Designing a nanobody against an FGGY carbohydrate kinase N-terminal domain

An arginine in a strand of the target is the most distinctive feature of this site: two aspartates from one binder loop converge on its positive charge. The target is the carbohydrate kinase FGGY N-terminal domain-containing protein, a eukaryotic member of a family whose enzymes phosphorylate sugars. The binder is a nanobody, a single antibody domain that reaches its target mainly through three loops, CDR1, CDR2 and CDR3. Structures and outcomes here are all computed, with no laboratory measurement behind them.

Target sequence: MVGRSSLPDGALFLGLDSSTQSVKATVLSNELIIVASETVNFDSELPHYKTEGGVYRDPTDDGRIYSPTIMWVEALELLLEKLKPKINFSKVVAVSGSGQQHGSVYWKKGGQAVLSSLDPGKSLASQLKDAFSTMDSPIWMDSSTTKQCREIENAVGGALELSKLTGSRAYERFTGPQIRKIYQTAPHIYENTERISLVSSFMASILAGCYASIDETDGAGMNLMDINKRTWSKAVLEVHPLSV
Starting nanobody sequence: QVQLVESGGGVVQPGRSLRLSCAASGSIFIEIIMGWYRQAPGKQRELVASIEVDTGPTNYADSVKGRFTISRDNSKNTMYLQMNSLKPEDTAVYYCYADVFEIDGFGDLERKKYWGQGTQVTVSS

The predicted pose of the binder on its target:
Amino acid sequence: MVGRSSLPDGALFLGLDSSTQSVKATVLSNELIIVASETVNFDSELPHYKTEGGVYRDPTDDGRIYSPTIMWVEALELLLEKLKPKINFSKVVAVSGSGQQHGSVYWKKGGQAVLSSLDPGKSLASQLKDAFSTMDSPIWMDSSTTKQCREIENAVGGALELSKLTGSRAYERFTGPQIRKIYQTAPHIYENTERISLVSSFMASILAGCYASIDETDGAGMNLMDINKRTWSKAVLEVHPLSV
Amino acid sequence: QVQLVESGGGVVQPGRSLRLSCAASGSIFIEIIMGWYRQAPGKQRELVASIEVDTGPTNYADSVKGRFTISRDNSKNTMYLQMNSLKPEDTAVYYCYADVFEIDGFGDLERKKYWGQGTQVTVSS
Repeated sequence: MVGRSSLPDGALFLGLDSSTQSVKATVLSNELIIVASETVNFDSELPHYKTEGGVYRDPTDDGRIYSPTIMWVEALELLLEKLKPKINFSKVVAVSGSGQQHGSVYWKKGGQAVLSSLDPGKSLASQLKDAFSTMDSPIWMDSSTTKQCREIENAVGGALELSKLTGSRAYERFTGPQIRKIYQTAPHIYENTERISLVSSFMASILAGCYASIDETDGAGMNLMDINKRTWSKAVLEVHPLSV
Repeated sequence: QVQLVESGGGVVQPGRSLRLSCAASGSIFIEIIMGWYRQAPGKQRELVASIEVDTGPTNYADSVKGRFTISRDNSKNTMYLQMNSLKPEDTAVYYCYADVFEIDGFGDLERKKYWGQGTQVTVSS
């Protein structure tokens, strides 16, 4: 007789939902009841980046749209600061990410080492500013690669078939053409890149202290880890701002 | 995981030609650069030729310019090296090489470099 594993008493689940304009956190109990919810809007709450709808539009490269990678790092830190009075972070046993965010994050060589060594006494932004091969994260709305995106979709039988082939994420059909453009126009960025993440997996990786990988999910289990095999980094959870 | 399989090596006389092939197979990936390296006995592995997948720009070592031509058939996922006017100094093991991004279960892309097992080319009288 096989019983189901029970979750620890008071277990919390953190869901991140990102878009071009904002990131939202929803915290669920082990009964799947919402116990906290917070949002960071990029334009209004991080106005020093001077984004419009969370993005920049390049006037010299028609159709190029991108976001500052470090803005997303700072937004995650602010989001955790907003959650701090509402939840006990030591009870968070799983993180999942989702959303309409259509951006990619380019981790430079050595980025995983930075993630695994985050110091809780320093801000996330100050520690991660040198972890990326570019700070100009391409956004899926970038129409400068639309022809290449359609060619890939047509080759695999459309957006639904691309999603099945790539494990449910249509965003890969835009990322490939963007990589080729970076290789051609900024080859030093390409050569210094070891991993490319979607925004949701990028944020989950920061909180985990390691790259999110297929080995930590069973396909449909991306949103929740097996609690008995949890490998979460406590250093990431301790880097949220502490009051002075 | 990607696998690269070379073919077309052999023994030829100086001045003759060979055509090498490299077939790529395996897991779903985004190929950015493919190419050929060679290693002569007692020497370090050196770049011979490379090609950008889909877009077509090529790069050649000075020692082979005008004699070797790299090409790719994207529909067959196969790369070729046409080697003309072969010289004894072209004798080496030739390795296929690919620089790719592999898709994982989260839609993240991990950069990987793959090598074939090599094919011997010998140019002698």

Residues are numbered sequentially along each chain. The arginine is the target's Arg195, held by the binder's Asp104 and Asp108 in CDR3. Nearby, binder Arg111 pairs with the target's Glu191, and binder Phe101 lies among Ile179, Tyr190, Thr193 and Ile196. On a neighboring helix, the target's Arg180 pairs with binder Asp54 in CDR2.

Each variant below starts from the working design. If its modelled interaction gets stronger, it becomes the new working design; otherwise all its substitutions are dropped.

1. The first variant changes two CDR3 residues: phenylalanine 101 to tyrosine and glycine 107 to isoleucine. Phe101 fills the greasy patch described above, while Gly107 only grazes the target's Leu198. The modelled interaction gets much weaker, and the starting design stays in place. The model no longer settles on a placement for the nanobody, so no new contacts can be read. Isoleucine puts a bulky side chain where glycine had none, which may be part of the trouble, but the two substitutions cannot be separated.

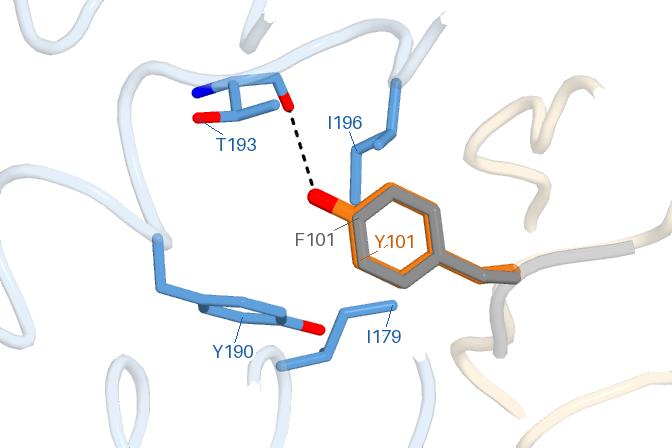
Phenylalanine 101 to tyrosine, with the old side chain in gray, the new one in orange and the target's Ile179, Tyr190, Thr193 and Ile196 in blue. Each close-up shows one of several predicted models, with close polar atoms joined by dashes; the text counts only contacts that most of the models share.

2. Here isoleucine 33 in CDR1 becomes valine, threonine 55 in CDR2 becomes isoleucine, and leucine 109 in CDR3 becomes methionine. Ile33 rests against the target's Tyr183, Thr55 hydrogen-bonds to Gln184, and Leu109 covers Thr175 while its backbone pairs with that of Ile196. The modelled interaction holds steady, and the working design is kept. Val33 and Met109 preserve the old contacts, and Ile55 swaps its hydrogen bond for packing against Arg180 and Gln184. Swaps this close in size and character probably leave the surface much as it was.

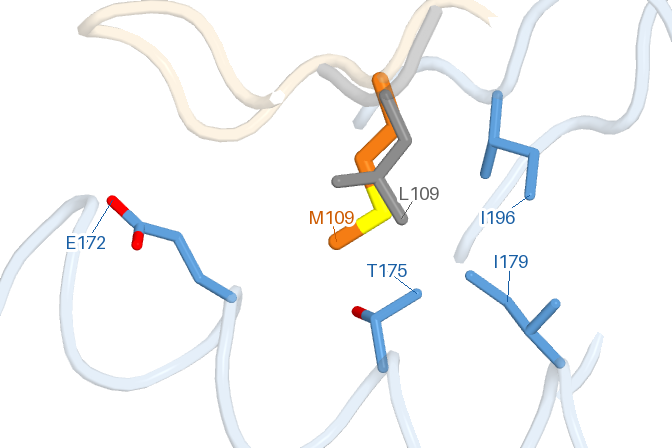
Leucine 109 to methionine, beside the target's Glu172, Thr175, Ile179 and Ile196.

3. This variant takes isoleucine 28 to tyrosine and isoleucine 30 to leucine, both in CDR1, and glycine 105 to serine in CDR3. Ile28 sits against the target's Leu165, Ile30 against Gly176, and Gly105 lightly meets Gly167 and Ile214. The modelled interaction gets stronger, so all three substitutions are carried forward. The nanobody shifts on the surface. Ser105 now lies against Glu216 and Leu109 gains Ile196, yet Tyr28 has no lasting contact, Leu30 touches Gly176 and Ile179 only lightly, and Ile32 loses Tyr183. These contacts do not clearly explain the gain.

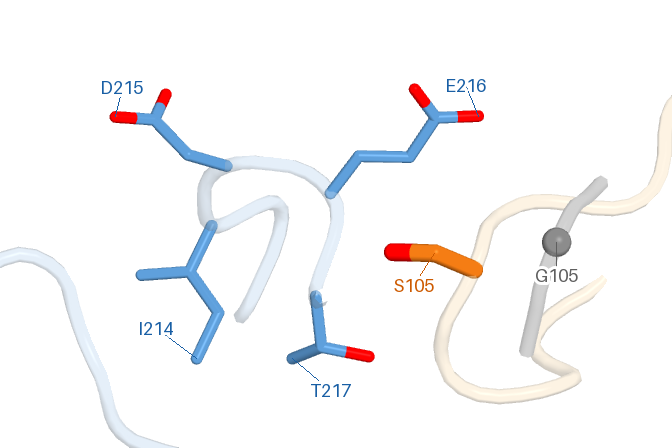
Glycine 105 to serine, near the target's Ile214, Asp215, Glu216 and Thr217.

4. Next come leucine 30 to isoleucine, glycine 107 to serine and leucine 109 to tryptophan. Leu30 makes its light contacts with the target's Gly176 and Ile179, Gly107 skims Tyr171 and Leu198, and Leu109 covers Thr175 and Ile196. The modelled interaction gets much weaker, and the working design is unchanged. On paper Ser107 does well, with a backbone pairing to Leu198 and hydrogen bonds to Ser201 and Ser213, and Trp109 keeps its neighbors. Asp108, however, loses its hydrogen bond to the backbone of Leu198. The contacts alone do not account for so large a fall.

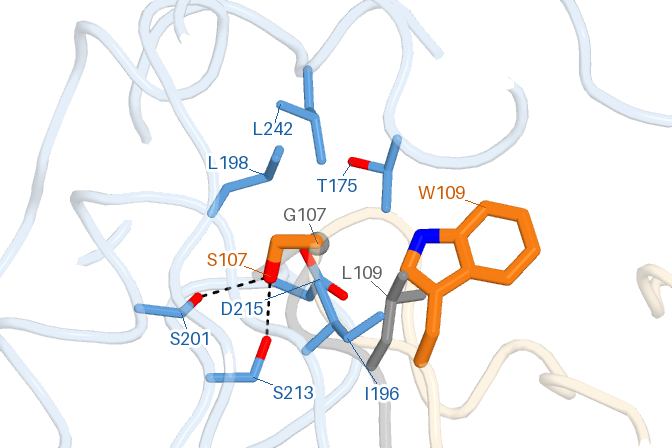
Leucine 109 to tryptophan and glycine 107 to serine, among target residues including Thr175, Ile196, Leu198, Ser201 and Ser213.

5. Two CDR3 phenylalanines, 101 and 106, both become tryptophan. Phe101 lies against the target's Ile179, Tyr190 and Ile196; Phe106 lies against Ile214. The modelled interaction gets stronger, and both tryptophans join the working design. Trp101 keeps its old partners, adds Thr193, Glu194 and Arg195, and hydrogen-bonds to Tyr190. Trp106 covers Ala212, Ser213 and Val239, and its side chain hydrogen-bonds to the backbone of Ser213. The larger aromatic surface likely helps, though the variant does not show which tryptophan matters more.

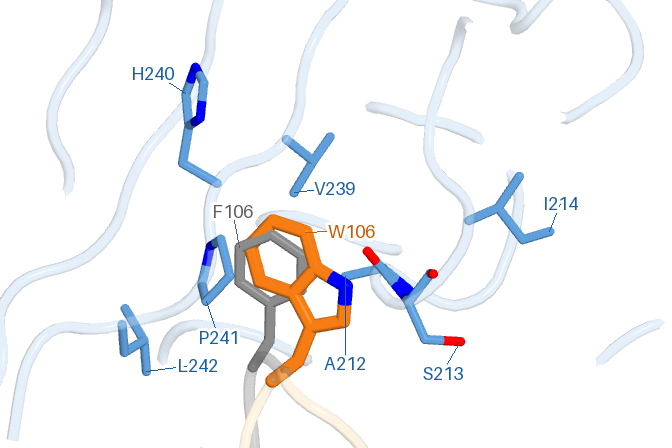
Phenylalanine 106 to tryptophan, beside target residues including Ala212, Ser213, Ile214 and Val239.

6. Two CDR1 substitutions follow: serine 27 to glycine and glutamate 31 to aspartate. Ser27 has no lasting contact with the target, and Glu31 only skims Arg180. The modelled interaction gets weaker, so neither is kept. The new residues touch no more than the old ones did. The losses lie elsewhere: Phe29 leaves Glu172, the backbone of Val53 lets go of Arg180, and Asp99 loses its hydrogen bond to Tyr190. Glycine is more flexible than serine and may loosen the loop, but this remains a guess.

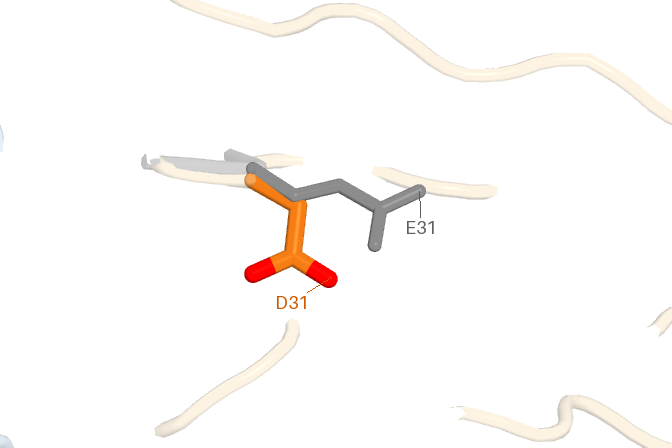
Glutamate 31 to aspartate, with no target residue close enough to be drawn.

7. In CDR2, glutamate 52 becomes aspartate and aspartate 54 becomes alanine. Glu52 lies against the target's Tyr183 and hydrogen-bonds to Gln184; Asp54 touches Ala155 and forms a salt bridge with Arg180. The modelled interaction gets stronger, and the pair is carried forward. Asp52 now makes the salt bridge with Arg180, while Ala54 rests against Glu151. The likely benefit is that the arginine keeps a partner while a negative charge is removed from the neighborhood of the target's own glutamate. Trp106 and Asp108 also reach Arg230.

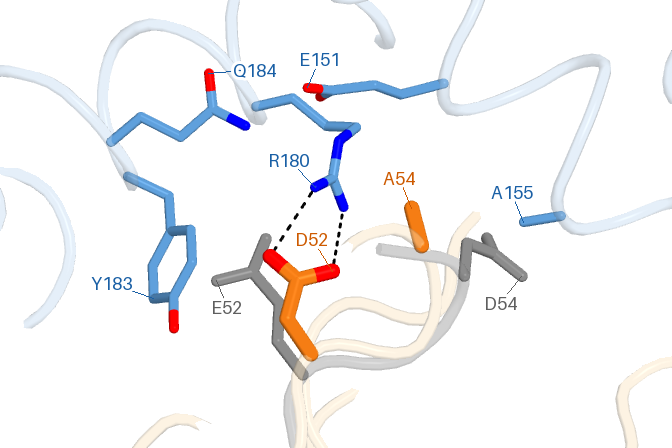
Aspartate 54 to alanine and glutamate 52 to aspartate, near the target's Glu151, Ala155, Arg180, Tyr183 and Gln184.

8. This variant combines phenylalanine 29 to alanine in CDR1, alanine 54 back to aspartate, and lysine 113 to aspartate in CDR3. Phe29 covers the target's Tyr171, Glu172 and Gly176, Ala54 touches Glu151, and Lys113 only grazes Glu191. The modelled interaction gets much weaker, leaving the working design as it was. Ala29 and Asp113 make no lasting contact. Asp54 regains a salt bridge with Arg180 but sits close to the like charge of Glu151. Losing the aromatic ring at 29 probably costs contact area, though its share of the fall is unknown.

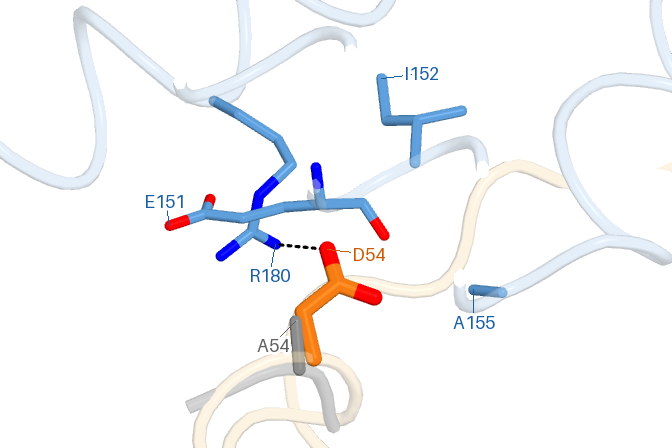
Alanine 54 to aspartate, near the target's Glu151, Ile152, Ala155 and Arg180.

9. Now isoleucine 33 becomes phenylalanine, threonine 55 becomes serine and leucine 109 becomes tryptophan. Ile33 touches the target's Tyr183, Thr55 touches Glu151, and Leu109 covers Tyr171 and Thr175 besides its backbone pairing with Ile196. The modelled interaction gets weaker, and nothing is carried forward. Phe33 stays on Tyr183, Ser55 adds a hydrogen bond to Arg180, and Trp109 spreads over Tyr171, Glu172, Thr175, Gly176 and Ile179. Phe29, meanwhile, loses Tyr171 and Gly176, perhaps because the bulkier tryptophan now occupies that space.

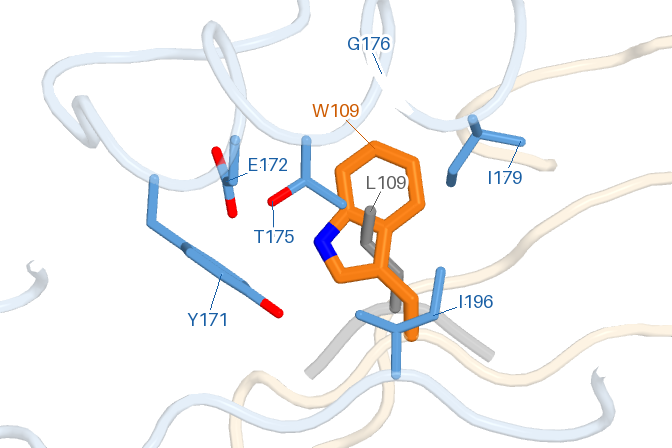
Leucine 109 to tryptophan, among the target's Tyr171, Glu172, Thr175, Gly176, Ile179 and Ile196.

10. Leucine 30 changes to tryptophan and aspartate 104 to histidine. Leu30 nestles against the target's Ile152, Gly176 and Ile179; Asp104 forms a salt bridge with Arg195. The modelled interaction gets much weaker, and the working design stands. Trp30 moves to Leu162, Thr166 and Gly176, giving up both isoleucines, and His104 merely brushes Arg195. Histidine carries no negative charge to pair with arginine, a plausible part of the loss.

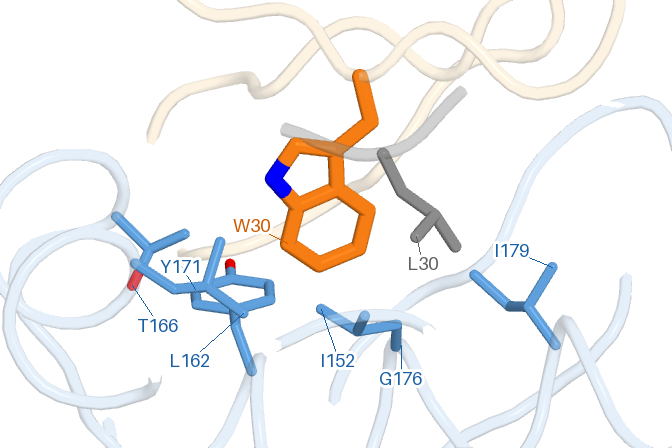
Leucine 30 to tryptophan, near the target's Ile152, Leu162, Thr166, Tyr171, Gly176 and Ile179.

11. Threonine 55 becomes histidine and aspartate 108 becomes tyrosine. Thr55 rests on the target's Glu151. Asp108 forms salt bridges with Arg195 and Arg230 and hydrogen bonds to Ser197 and Ser201. The modelled interaction gets weaker, and both substitutions are dropped. His55 finds no lasting contact. Tyr108 lies against Gln112, Arg195, Ser197 and Ser201 and hydrogen-bonds to Ser205, but it has no negative charge to offer the two arginines, which may outweigh its added contacts.

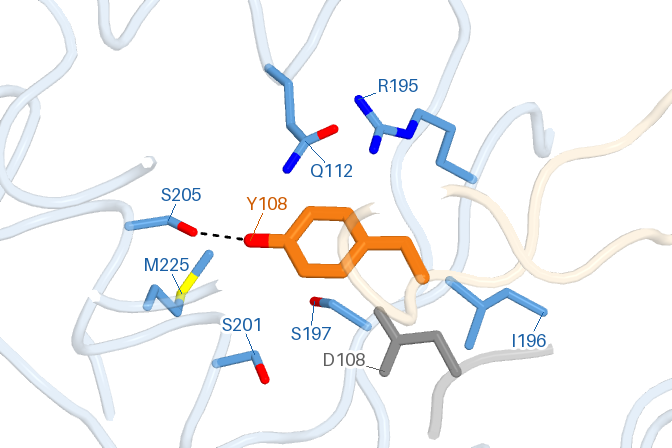
Aspartate 108 to tyrosine, beside target residues including Gln112, Arg195, Ser197, Ser201 and Ser205.

12. Three substitutions come together: leucine 30 to isoleucine, glycine 107 to glutamine and arginine 111 to serine. Leu30 covers the target's Ile152, Gly176 and Ile179, and the backbone of Gly107 hydrogen-bonds to Tyr171. Arg111 forms a salt bridge with Glu191, and its side chain also hydrogen-bonds to the backbone of Tyr190, Glu191 and Thr193. The modelled interaction gets much weaker, and the working design remains. Ile30 only skims Gly176. Gln107 keeps its backbone bond and adds Leu198. Ser111 retains the backbone pairing with Glu194, but it is too short and uncharged to replace the arginine's other bonds, a likely contributor.

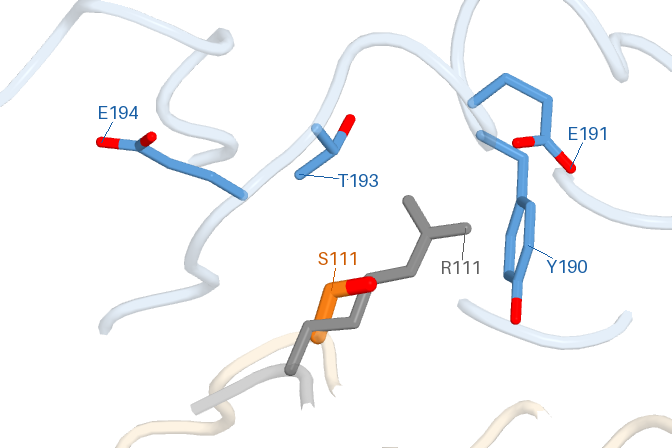
Arginine 111 to serine, near the target's Tyr190, Glu191, Thr193 and Glu194.

13. Tyrosine 28 becomes phenylalanine, leucine 30 isoleucine and alanine 54 aspartate. Tyr28 just reaches the target's Leu162, Leu30 covers Ile152, Gly176 and Ile179, and Ala54 touches Glu151. The modelled interaction gets much weaker, so the working design is retained. Phe28 gains Leu165, but Ile30 has only faint contact with Ile152 and Tyr171, and Phe29 loses all three of its partners. Asp54 lies against Arg180 without a salt bridge and close to Glu151, where like charges probably repel.

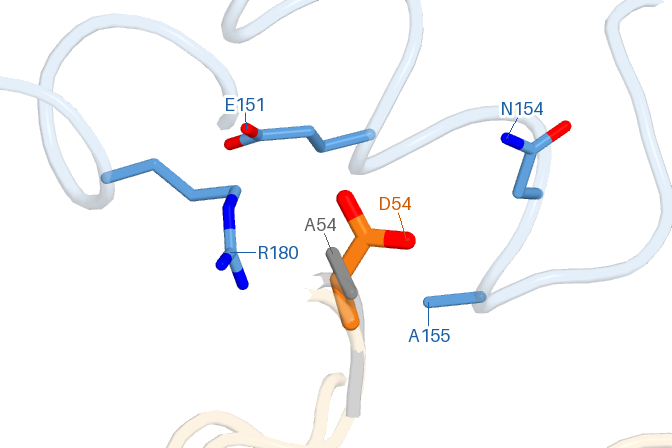
Alanine 54 to aspartate, near the target's Glu151, Asn154, Ala155 and Arg180.

14. Phenylalanine 29 becomes isoleucine, alanine 54 aspartate and threonine 55 glycine. Phe29 covers the target's Tyr171, Glu172 and Gly176, while Ala54 and Thr55 both touch Glu151. The modelled interaction gets weaker, and none of the three is adopted. Ile29 keeps Tyr171 and gains Thr166 but loses Glu172 and Gly176, and Gly55 makes no lasting contact. Asp54 does bridge to Arg180, yet it again sits near Glu151, so charge repulsion may offset that bond.

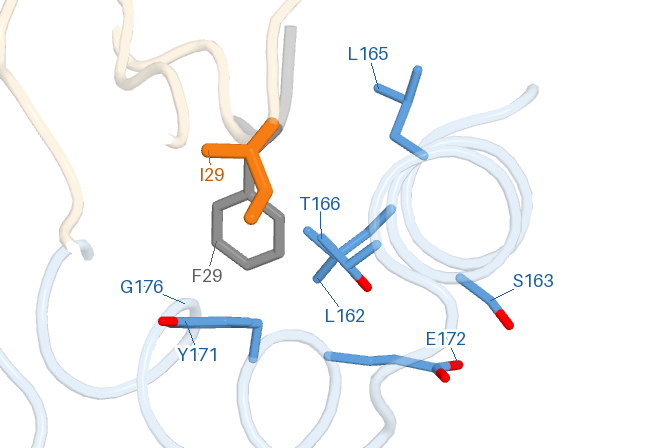
Phenylalanine 29 to isoleucine, among target residues including Leu162, Thr166, Tyr171, Glu172 and Gly176.

The best design overall is the working design from variant 7. It carries Tyr28, Leu30, Asp52, Ala54, Trp101, Ser105 and Trp106, and its modelled interaction is much stronger than that of the starting nanobody.

Best nanobody sequence: QVQLVESGGGVVQPGRSLRLSCAASGSYFLEIIMGWYRQAPGKQRELVASIDVATGPTNYADSVKGRFTISRDNSKNTMYLQMNSLKPEDTAVYYCYADVWEIDSWGDLERKKYWGQGTQVTVSS

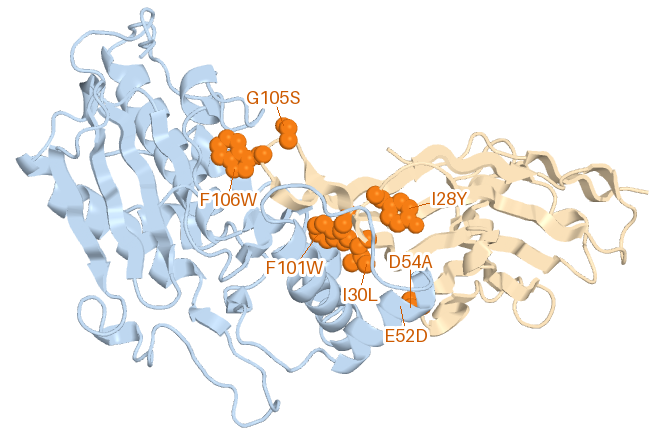
The whole complex, with the target in pale blue, the nanobody in pale orange and the side chains that differ from the start as orange spheres.

What does this target want from a binder? The predictions favor a CDR3 that combines broad aromatic side chains with well-placed charges. Tryptophan at 101 suits the patch around Ile179, Tyr190 and Ile196, and tryptophan at 106 came with it in the same favorable variant. Aspartates at 104 and 108 answer Arg195, and arginine at 111 answers Glu191; each replacement there came with a weaker prediction, always alongside other substitutions.

In CDR2, the favored arrangement is aspartate at 52 for Arg180 and small, uncharged alanine at 54. All three variants that returned aspartate to 54, beside Glu151, were predicted to be weaker, though never as a lone substitution. In CDR1, the predictions favor keeping phenylalanine at 29 and leucine at 30, with the same caution.

Glycine is the safer choice at 107, since isoleucine, serine and glutamine all appeared in much weaker variants. Leucine or methionine seems acceptable at 109, whereas tryptophan there appeared only in weaker combinations. The broader lesson is to match charge with opposite charge, keep acids away from the target's glutamates, and not count on extra contacts alone to improve a prediction.